Student: The target is a HutD-family protein from Alcaligenaceae.

Target sequence: METTLHYIPASDLHATPWKNGGGSTKEVFSYPPQSDFETFSWRISIAAVEQAGPFSSFPGIDRHIVLIAGQSMVLHHLNAERSHRLLPFQPFAFAGEDAIECELPTGPTFDFNLMVRRSAGQGDVVCWHQPHQEKLRMGHYVFHSAQGNHSLTLDQQHMPLKAGDSLYVTVSSTSSTLHSIPQSTDSALVVAHIQLLNP

Starting minibinder: SLKEEILELETDKKTAEEFLEFFKKNIKGMKNIELFALLLKVGRKIVKKLKEKGSEKDIEIAKEFNQVAAEAIKEGSKENFFEI

A model of the two together, with the target as the first chain:
């Protein structure tokens, strides 16, 4: 078993409009590769949210959302009678069965989404804004260059990411170390880590 | 129009029960996302006022609003795929 890399350029992503007209979604990756909405173990997408409205309900899915463009979004948790103001590059975790309505007080947003089927594994999302070195944990990683360009190095391999590009990494050894060097002062790298229960 | 009827809910001319009946009648199966969002937004404003008044009946109506709204989102997800 060995660490693998898969480069996902922004130009390979295709937006699918929502049926209701409130936005569109680009799928970055869905695992396993032949899976769909009913069979994925985990999925990463980028949504263009153009109107206020309800989030889809995904029972049994744990979700992480990151605002990557725009100034804010408000999430109303209807069952809990709570609201959360989502600000740029501050990951927010919630259950897919939560009844969520969003408002767009500062206009349209783009949002990075990680969905993990609760029975299949666990996910985590962080954002890096500075040069960063990290020994990778076992599992699956997606590095998304949400703002600015990034120079990534994994062990001896150099992978430049332009804004909008992603890198999918599967880690089979705890000896793998990632270096990230931003190429601009207002950078953001979104980092998803997924650990499957039954790899 | 339905939009005008929704906006009129914010007037003081409707009882809490009349609001809830209108909400239940219109939110179920609503496919127009702009009207769906508007009805939810107006409903949240009304429910906030009901909770501030604090009667047991007003609080029960506020709870039912949240339950019906959550059910409407779940049903809409089956047909419309609100993928955020």
């Amino acid at each position: 078993m060995e660490t693998t890399l898969h480069y996902i350029p922004a130009s390979d992503l295709h937006a699918t409009p929502w049926k209701n007209g409130g936005g569109s979604t680009k799928e970055v990756f869905s695992y396993p590769p032949q899976s769909d909405f009913e069979t994925f173990s985990w999925r990463i997408s980028i949504a263009a949210v153009e109107q206020a409205g309800p989030f889809s309900s995904f029972p049994g899915i744990d979700r992480h959302i990151v605002l990557i463009a725009g100034q804010s979004m408000v999430l109303h948790h209807l069952n809990a009678e709570r609201s959360h103001r989502l600000l740029p590059f501050q990951p927010f975790a919630f259950a897919g069965e939560d009844a969520i309505e969003c408002e767009l007080p500062t206009g349209p947003t783009f949002d990075f989404n990680l969905m993990v089927r609760r029975s299949a594994g666990q996910g985590d999302v962080v954002c890096w804004h500075q040069p960063h070195q990290e020994k990778l944990r076992m599992g699956h990683y997606v590095f998304h260059s949400a703002q600015g360009n990034h120079s990534l190095t994994l062990d001896q391999q150099h992978m430049p990411l332009k804004a909008g590009d992603s890198l999918y990494v599967t880690v089979s050894s705890t000896s793998s170390t990632l270096h990230s060097i931003p190429q601009s002062t207002d950078s953001a790298l979104v980092v998803a880590h997924i650990q499957l229960l039954n790899p | 129009s339905l939009k005008e009827e929704i906006l009129e809910l914010e007037t003081d001319k409707k009882t809490a029960e009349e609001f809830l009946e209108f909400f239940k009648k219109n939110i179920k199966g609503m496919k127009n996302i702009e009207l769906f969002a508007l009805l939810l937004k107006v409903g949240r404003k009304i429910v906030k006022k009901l909770k501030e008044k604090g009667s047991e009946k007003d609080i029960e109506i506020a709870k039912e609003f949240n339950q019906v709204a959550a059910e409407a989102i779940k049903e809409g997800s089956k047909e419309n795929f609100f993928e955020i």

All structures and binding effects here are computed predictions, not laboratory measurements. What does the first step, N66D in the binder, do?

Tutor: It is predicted to diminish binding sharply. Asn66, on the binder's helix 4, rests against target Glu81 and hydrogen-bonds to it. With aspartate, the binder has no reliable placement. The likely reason is that a hydrogen-bond donor becomes a negative charge facing another. The starting sequence remains the working design, the one each change builds on.

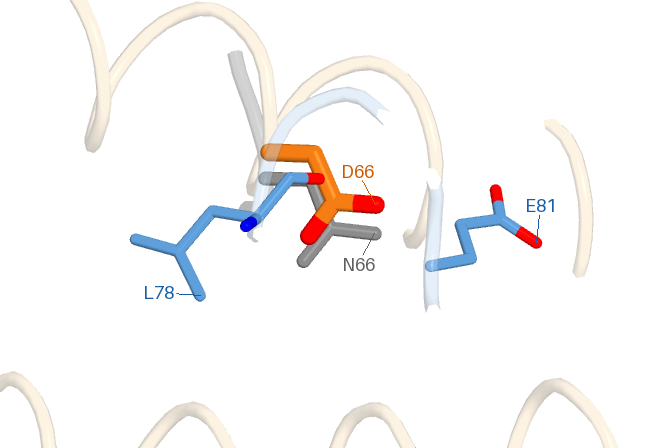
N66D near target Leu78 and Glu81, with the old side chain gray, the new one orange and target residues blue. Here and below, any dashes link polar atoms that lie close in one sampled model; the discussion ignores those that don't recur across predictions.

Student: What about E34L?

Tutor: Predicted binding is essentially unchanged. Glutamate and leucine at this helix 3 position both just graze target Gln51, which suggests the charge contributes little. The working design keeps Glu34.

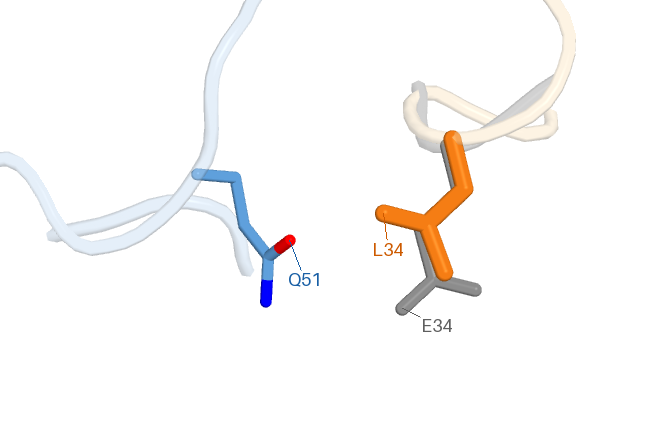
E34L beside target Gln51.

Student: And R44K+I84D?

Tutor: The pair is predicted to diminish binding. Binder Arg44, on helix 3, hydrogen-bonds to target His76 and forms salt bridges with Glu101 and Glu103. Ile84, ending the binder's tail loop, lies against target Trp18, Val49 and Phe55. The variant's position is uncertain. Lysine keeps the charge but offers fewer hydrogen bonds, while aspartate brings charge to a greasy patch, so either could be responsible.

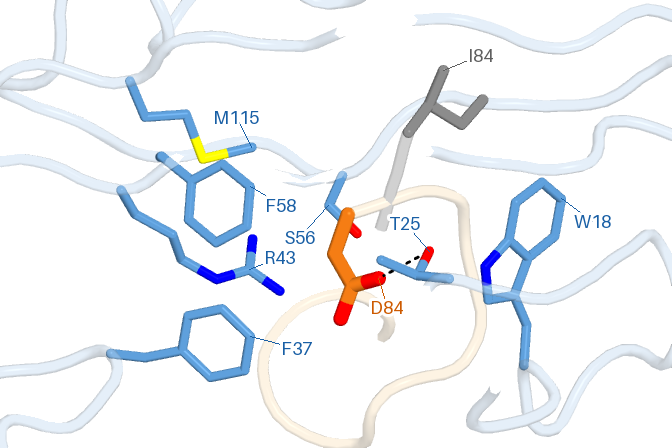
I84D with target residues including Trp18, Arg43 and Phe58.

Student: How does I73L fare?

Tutor: It is predicted to diminish binding greatly. Binder Ile73, on helix 4, sits against target Pro54, and leucine leaves no dependable model of the complex. The two side chains are equal in size but branch differently, so the fit against the proline ring may depend on shape.

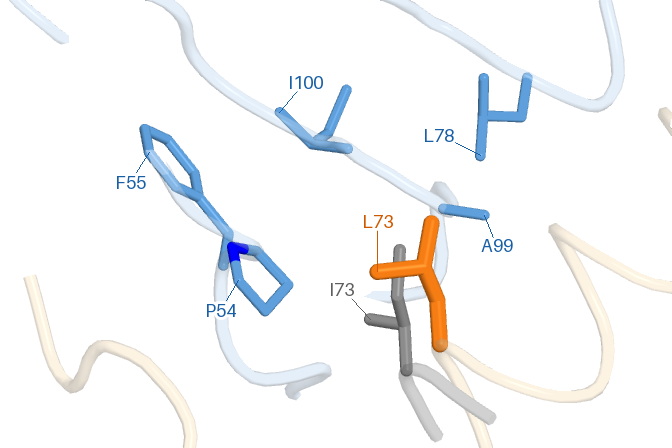
I73L with target residues including Pro54, Phe55 and Leu78.

Student: What happens with R44T+K74Y?

Tutor: Predicted binding is strongly diminished. Binder Lys74, on helix 4, only brushes target Ser57, whereas Arg44 engages the target's His76, Glu101 and Glu103. Threonine is short and uncharged, so it cannot replace those salt bridges. That is a plausible cause, but the new arrangement is uncertain and the tyrosine may contribute.

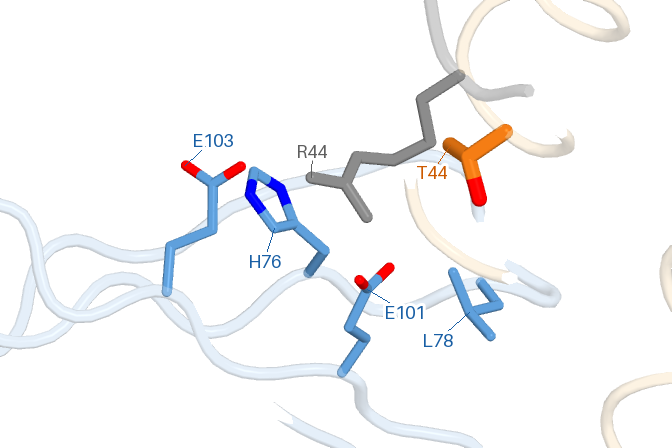
R44T near target His76, Leu78, Glu101 and Glu103.

Student: What does F81T do?

Tutor: This step is predicted to diminish binding. The binder's Phe81, in the tail, has no persistent target contact, and threonine merely skims target Ser56. Its neighbours change partners, though. Binder Glu83 loses its backbone hydrogen bond to target Ser56, and binder Ile84 leaves target Val49 while gaining Arg43 and Asn113. Phenylalanine may help position the tail.

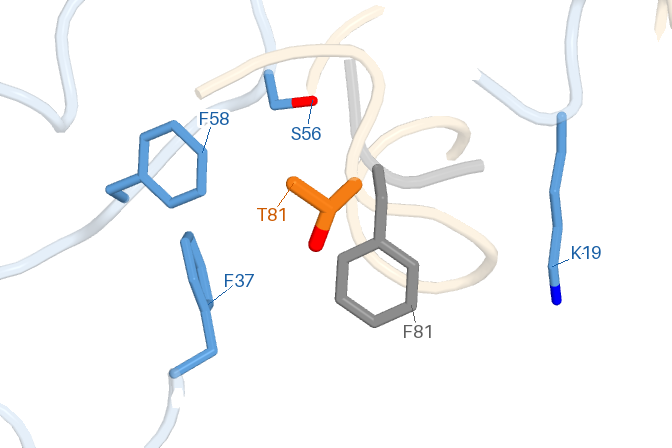
F81T with target Lys19, Phe37, Ser56 and Phe58.

Student: And A69I?

Tutor: It too is predicted to diminish binding. On helix 4, isoleucine turns alanine's glancing touch with target Leu78 into full contact, and binder Leu40 reaches target Pro54. However, binder Asn66 loses its hydrogen bond to target Glu81. The added bulk seems to cost more than it brings.

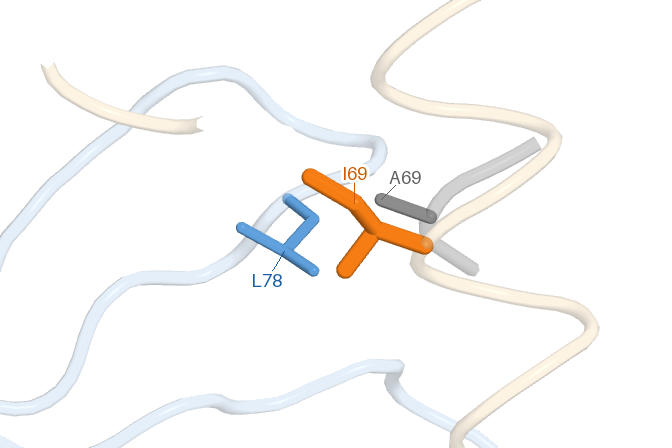
A69I beside target Leu78.

Student: How about K51D?

Tutor: Binding is expected to diminish. Lys51, on the binder's helix 3, forms a salt bridge with target Glu81, and the aspartate variant cannot be placed with confidence. As with N66D, an acid probably repels that glutamate.

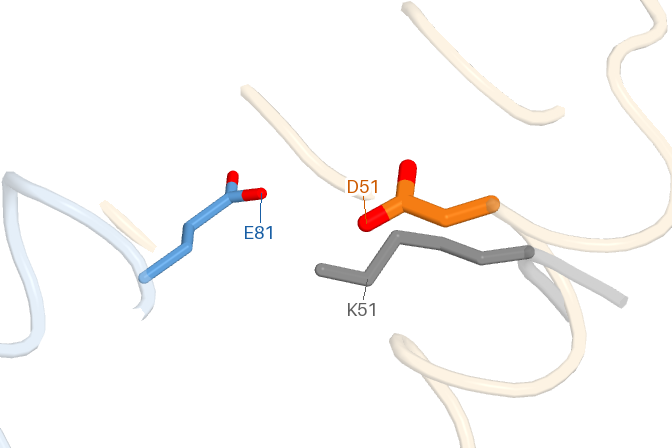
K51D near target Glu81.

Student: What comes of I33V+I84V?

Tutor: Together they are predicted to diminish binding. Each removes one carbon. On helix 3, binder Val33 keeps isoleucine's contact with target Asn20 and adds Lys19. Binder Val84 leaves the target's Trp18, Val49 and Phe55, and its backbone bonds to target Thr25 instead of Arg63. Other losses include binder Arg44's salt bridge to target Glu103. Poorer tail anchoring is a reasonable guess, though neither change is isolated.

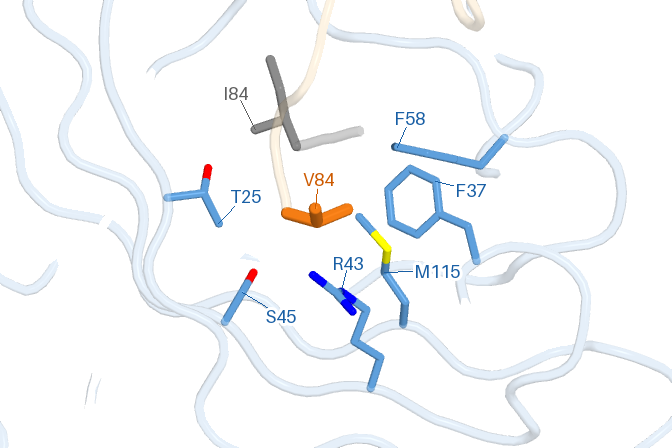
I84V, with the old binder overlaid on the new pose, near target residues including Thr25, Phe37 and Arg43.

Student: What about E34D?

Tutor: That is predicted to diminish binding, and the bound arrangement becomes uncertain. Binder Glu34's faint contact with target Gln51 does not explain it. Since leucine is tolerated here, one possibility is that aspartate, a poorer helix former than either, unsettles helix 3.

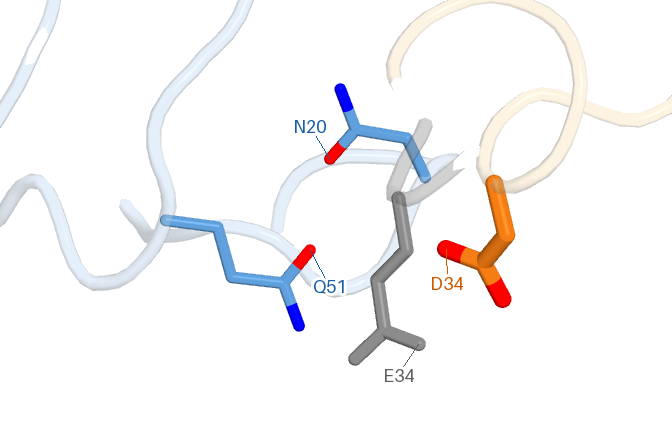
E34D near target Asn20 and Gln51.

Student: And I33L+K51R?

Tutor: This pair is predicted to boost binding. Binder Leu33 retains the contact with target Asn20 and extends to Gln51, while binder Arg51 preserves the salt bridge to target Glu81. Leucine's shape may suit these target loops, or arginine's broad charged group may suit the glutamate. The credit cannot be divided, and both enter the working design.

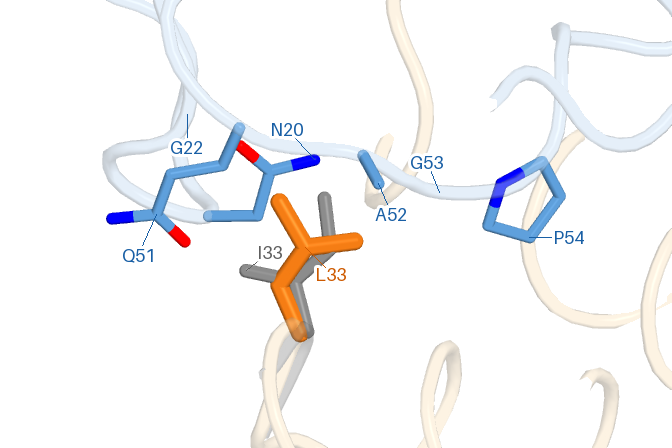
I33L with target residues including Asn20, Gln51 and Pro54.

Student: What does F23L do?

Tutor: It is predicted to boost binding. Neither side chain at this helix 2 position makes lasting contact with the target, so the contacts offer no explanation. An effect on the binder's own fold is conceivable. Leu23 is carried forward.

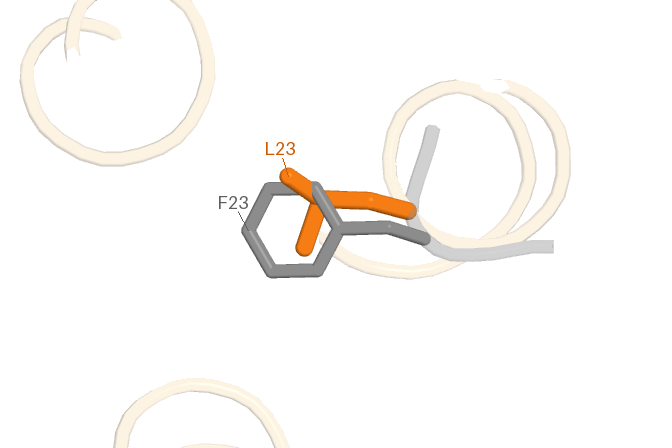
F23L, with no target residue near enough to be drawn.

Student: How does L33S fare?

Tutor: Predicted binding diminishes steeply. Serine still touches target Asn20 and even hydrogen-bonds to its backbone, but gives up leucine's contact with target Gln51. Binder Glu83 also loses its hydrogen bond to the backbone of target Lys19. A small polar group apparently cannot replace leucine's nonpolar surface, so Leu33 stays.

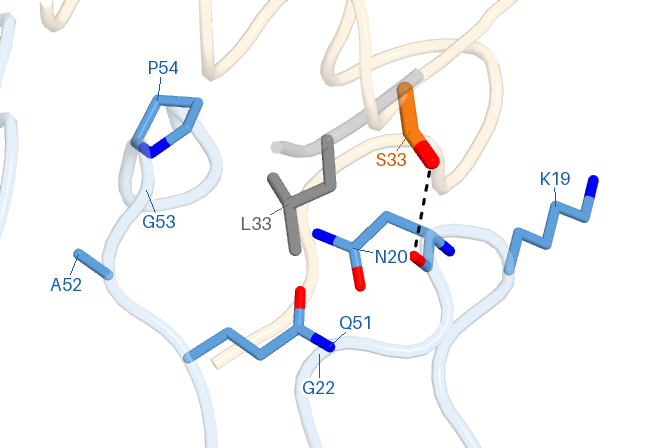
L33S with target residues including Lys19, Asn20 and Gln51.

Student: What about I84F?

Tutor: The change is predicted to boost binding. In the working design at this point, Ile84 lies against only target Trp18. Phenylalanine adds the target's Ala47, Val49, Phe55 and Asn113, plus a backbone-to-backbone hydrogen bond with Ser56. Binder Ser77 also gains a hydrogen bond to that serine, although binder Glu83 loses one. The ring probably fills this largely hydrophobic pocket more completely, and Phe84 joins the working design.

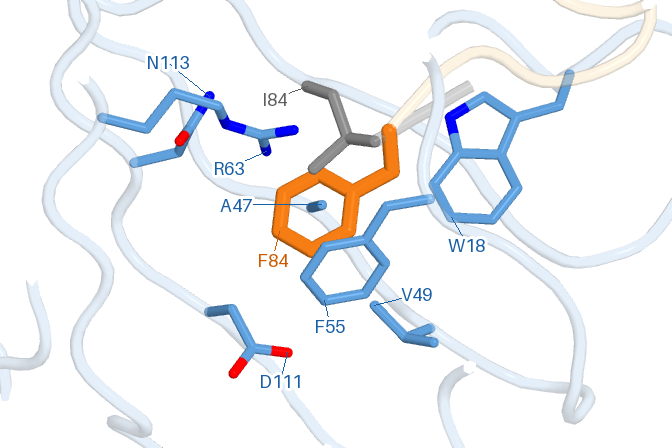
I84F among target residues including Trp18, Ala47, Val49, Phe55 and Asn113.

Student: And R44Q+A70Y?

Tutor: They are predicted to diminish binding severely, leaving no trustworthy arrangement. Neutral glutamine cannot keep binder Arg44's salt bridges to target Glu101 and Glu103. Binder Ala70, on helix 4, lightly touches target Asn79 and Ala99, where tyrosine might be crowded. Either change could do the damage.

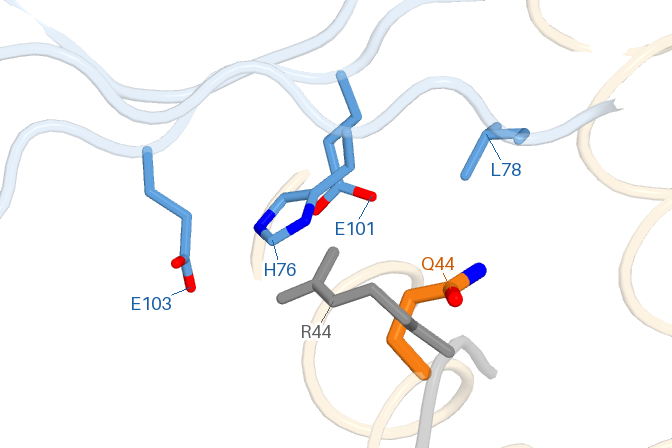
R44Q near target His76, Leu78, Glu101 and Glu103.

Student: What happens with A37L?

Tutor: Modelled binding is greatly diminished. Binder Ala37, on helix 3, nestles against target Ala52, whereas leucine meets target Pro54. Meanwhile, binder Phe36 loses that proline and binder Leu33 loses target Gln51. The larger side chain seems to disrupt a close fit between helix and target.

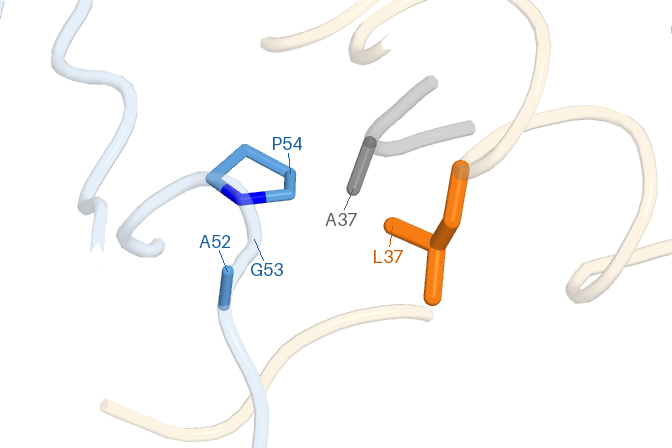
A37L beside target Ala52, Gly53 and Pro54.

Student: How about L33F+F81M?

Tutor: The combination is predicted to diminish binding. Binder Phe33 keeps target Asn20 but trades Gln51 for Pro54. The binder's Phe81 now leans on target Asn20 in the working design, and methionine retains only the backbone hydrogen bond to it. Binder Ala37 also loses target Ala52. Excess bulk on the helix or poorer tail contact could account for this.

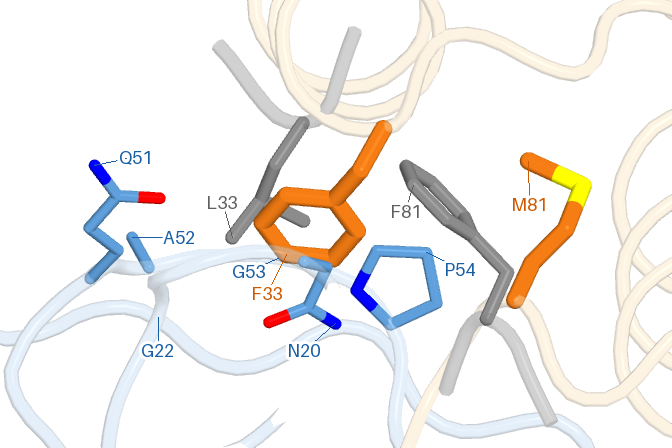
The L33F+F81M step, with target residues including Asn20, Gln51 and Pro54.

Student: And F84W?

Tutor: It is predicted to diminish binding. Tryptophan keeps all of phenylalanine's partners, adds target Asp111 and gains backbone hydrogen bonds to target Ser56 and Arg63, so the contacts do not explain the drop. Perhaps the larger ring strains the fit. Phe84 stays.

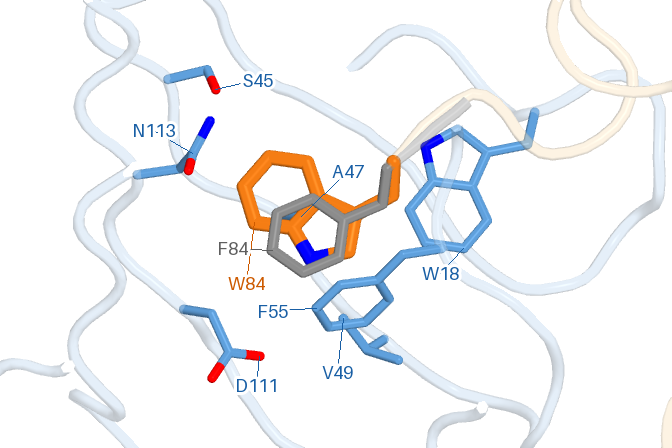
F84W among target residues including Trp18, Val49, Phe55 and Asp111.

Student: Which design ranks highest overall?

Tutor: The one carrying F23L+I33L+K51R+I84F, a set predicted to boost binding greatly over the start, with a confidently modelled interface.

Its sequence: SLKEEILELETDKKTAEEFLEFLKKNIKGMKNLELFALLLKVGRKIVKKLREKGSEKDIEIAKEFNQVAAEAIKEGSKENFFEF

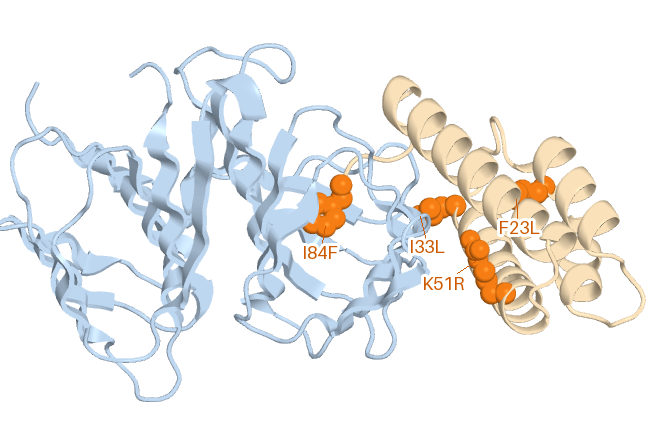
The whole final complex, with the target pale blue, the binder pale orange and side chains that differ from the start as orange spheres.

Student: So what does this target want from a binder?

Tutor: The predictions favor positive charges and hydrogen-bond donors facing its glutamates. Binder Arg44 pairs with target Glu101 and Glu103, while binder Arg51 and Asn66 share target Glu81. Every replacement of Arg44 fares worse, though always alongside another change.

They also favor closely fitted nonpolar side chains. The binder's Phe36, Leu40, Ile73 and Phe82 gather around target Pro54, with small Ala37 against target Ala52 and Leu33 spanning target Asn20 and Gln51. In the tail, phenylalanine does best at position 81, and also at 84, in the pocket by target Trp18, Val49 and Phe55. Binder Ser77 and the tail's backbone hydrogen-bond to target Ser56. Away from the interface, the binder does better with Leu23.

On the binder, the predictions argue against aspartate at 34, 51 or 66, extra bulk at 37 or 69, serine at 33, leucine at 73, threonine at 81 and tryptophan at 84. Added contacts alone do not ensure better predicted binding, so match each side chain's size, shape and charge to its site.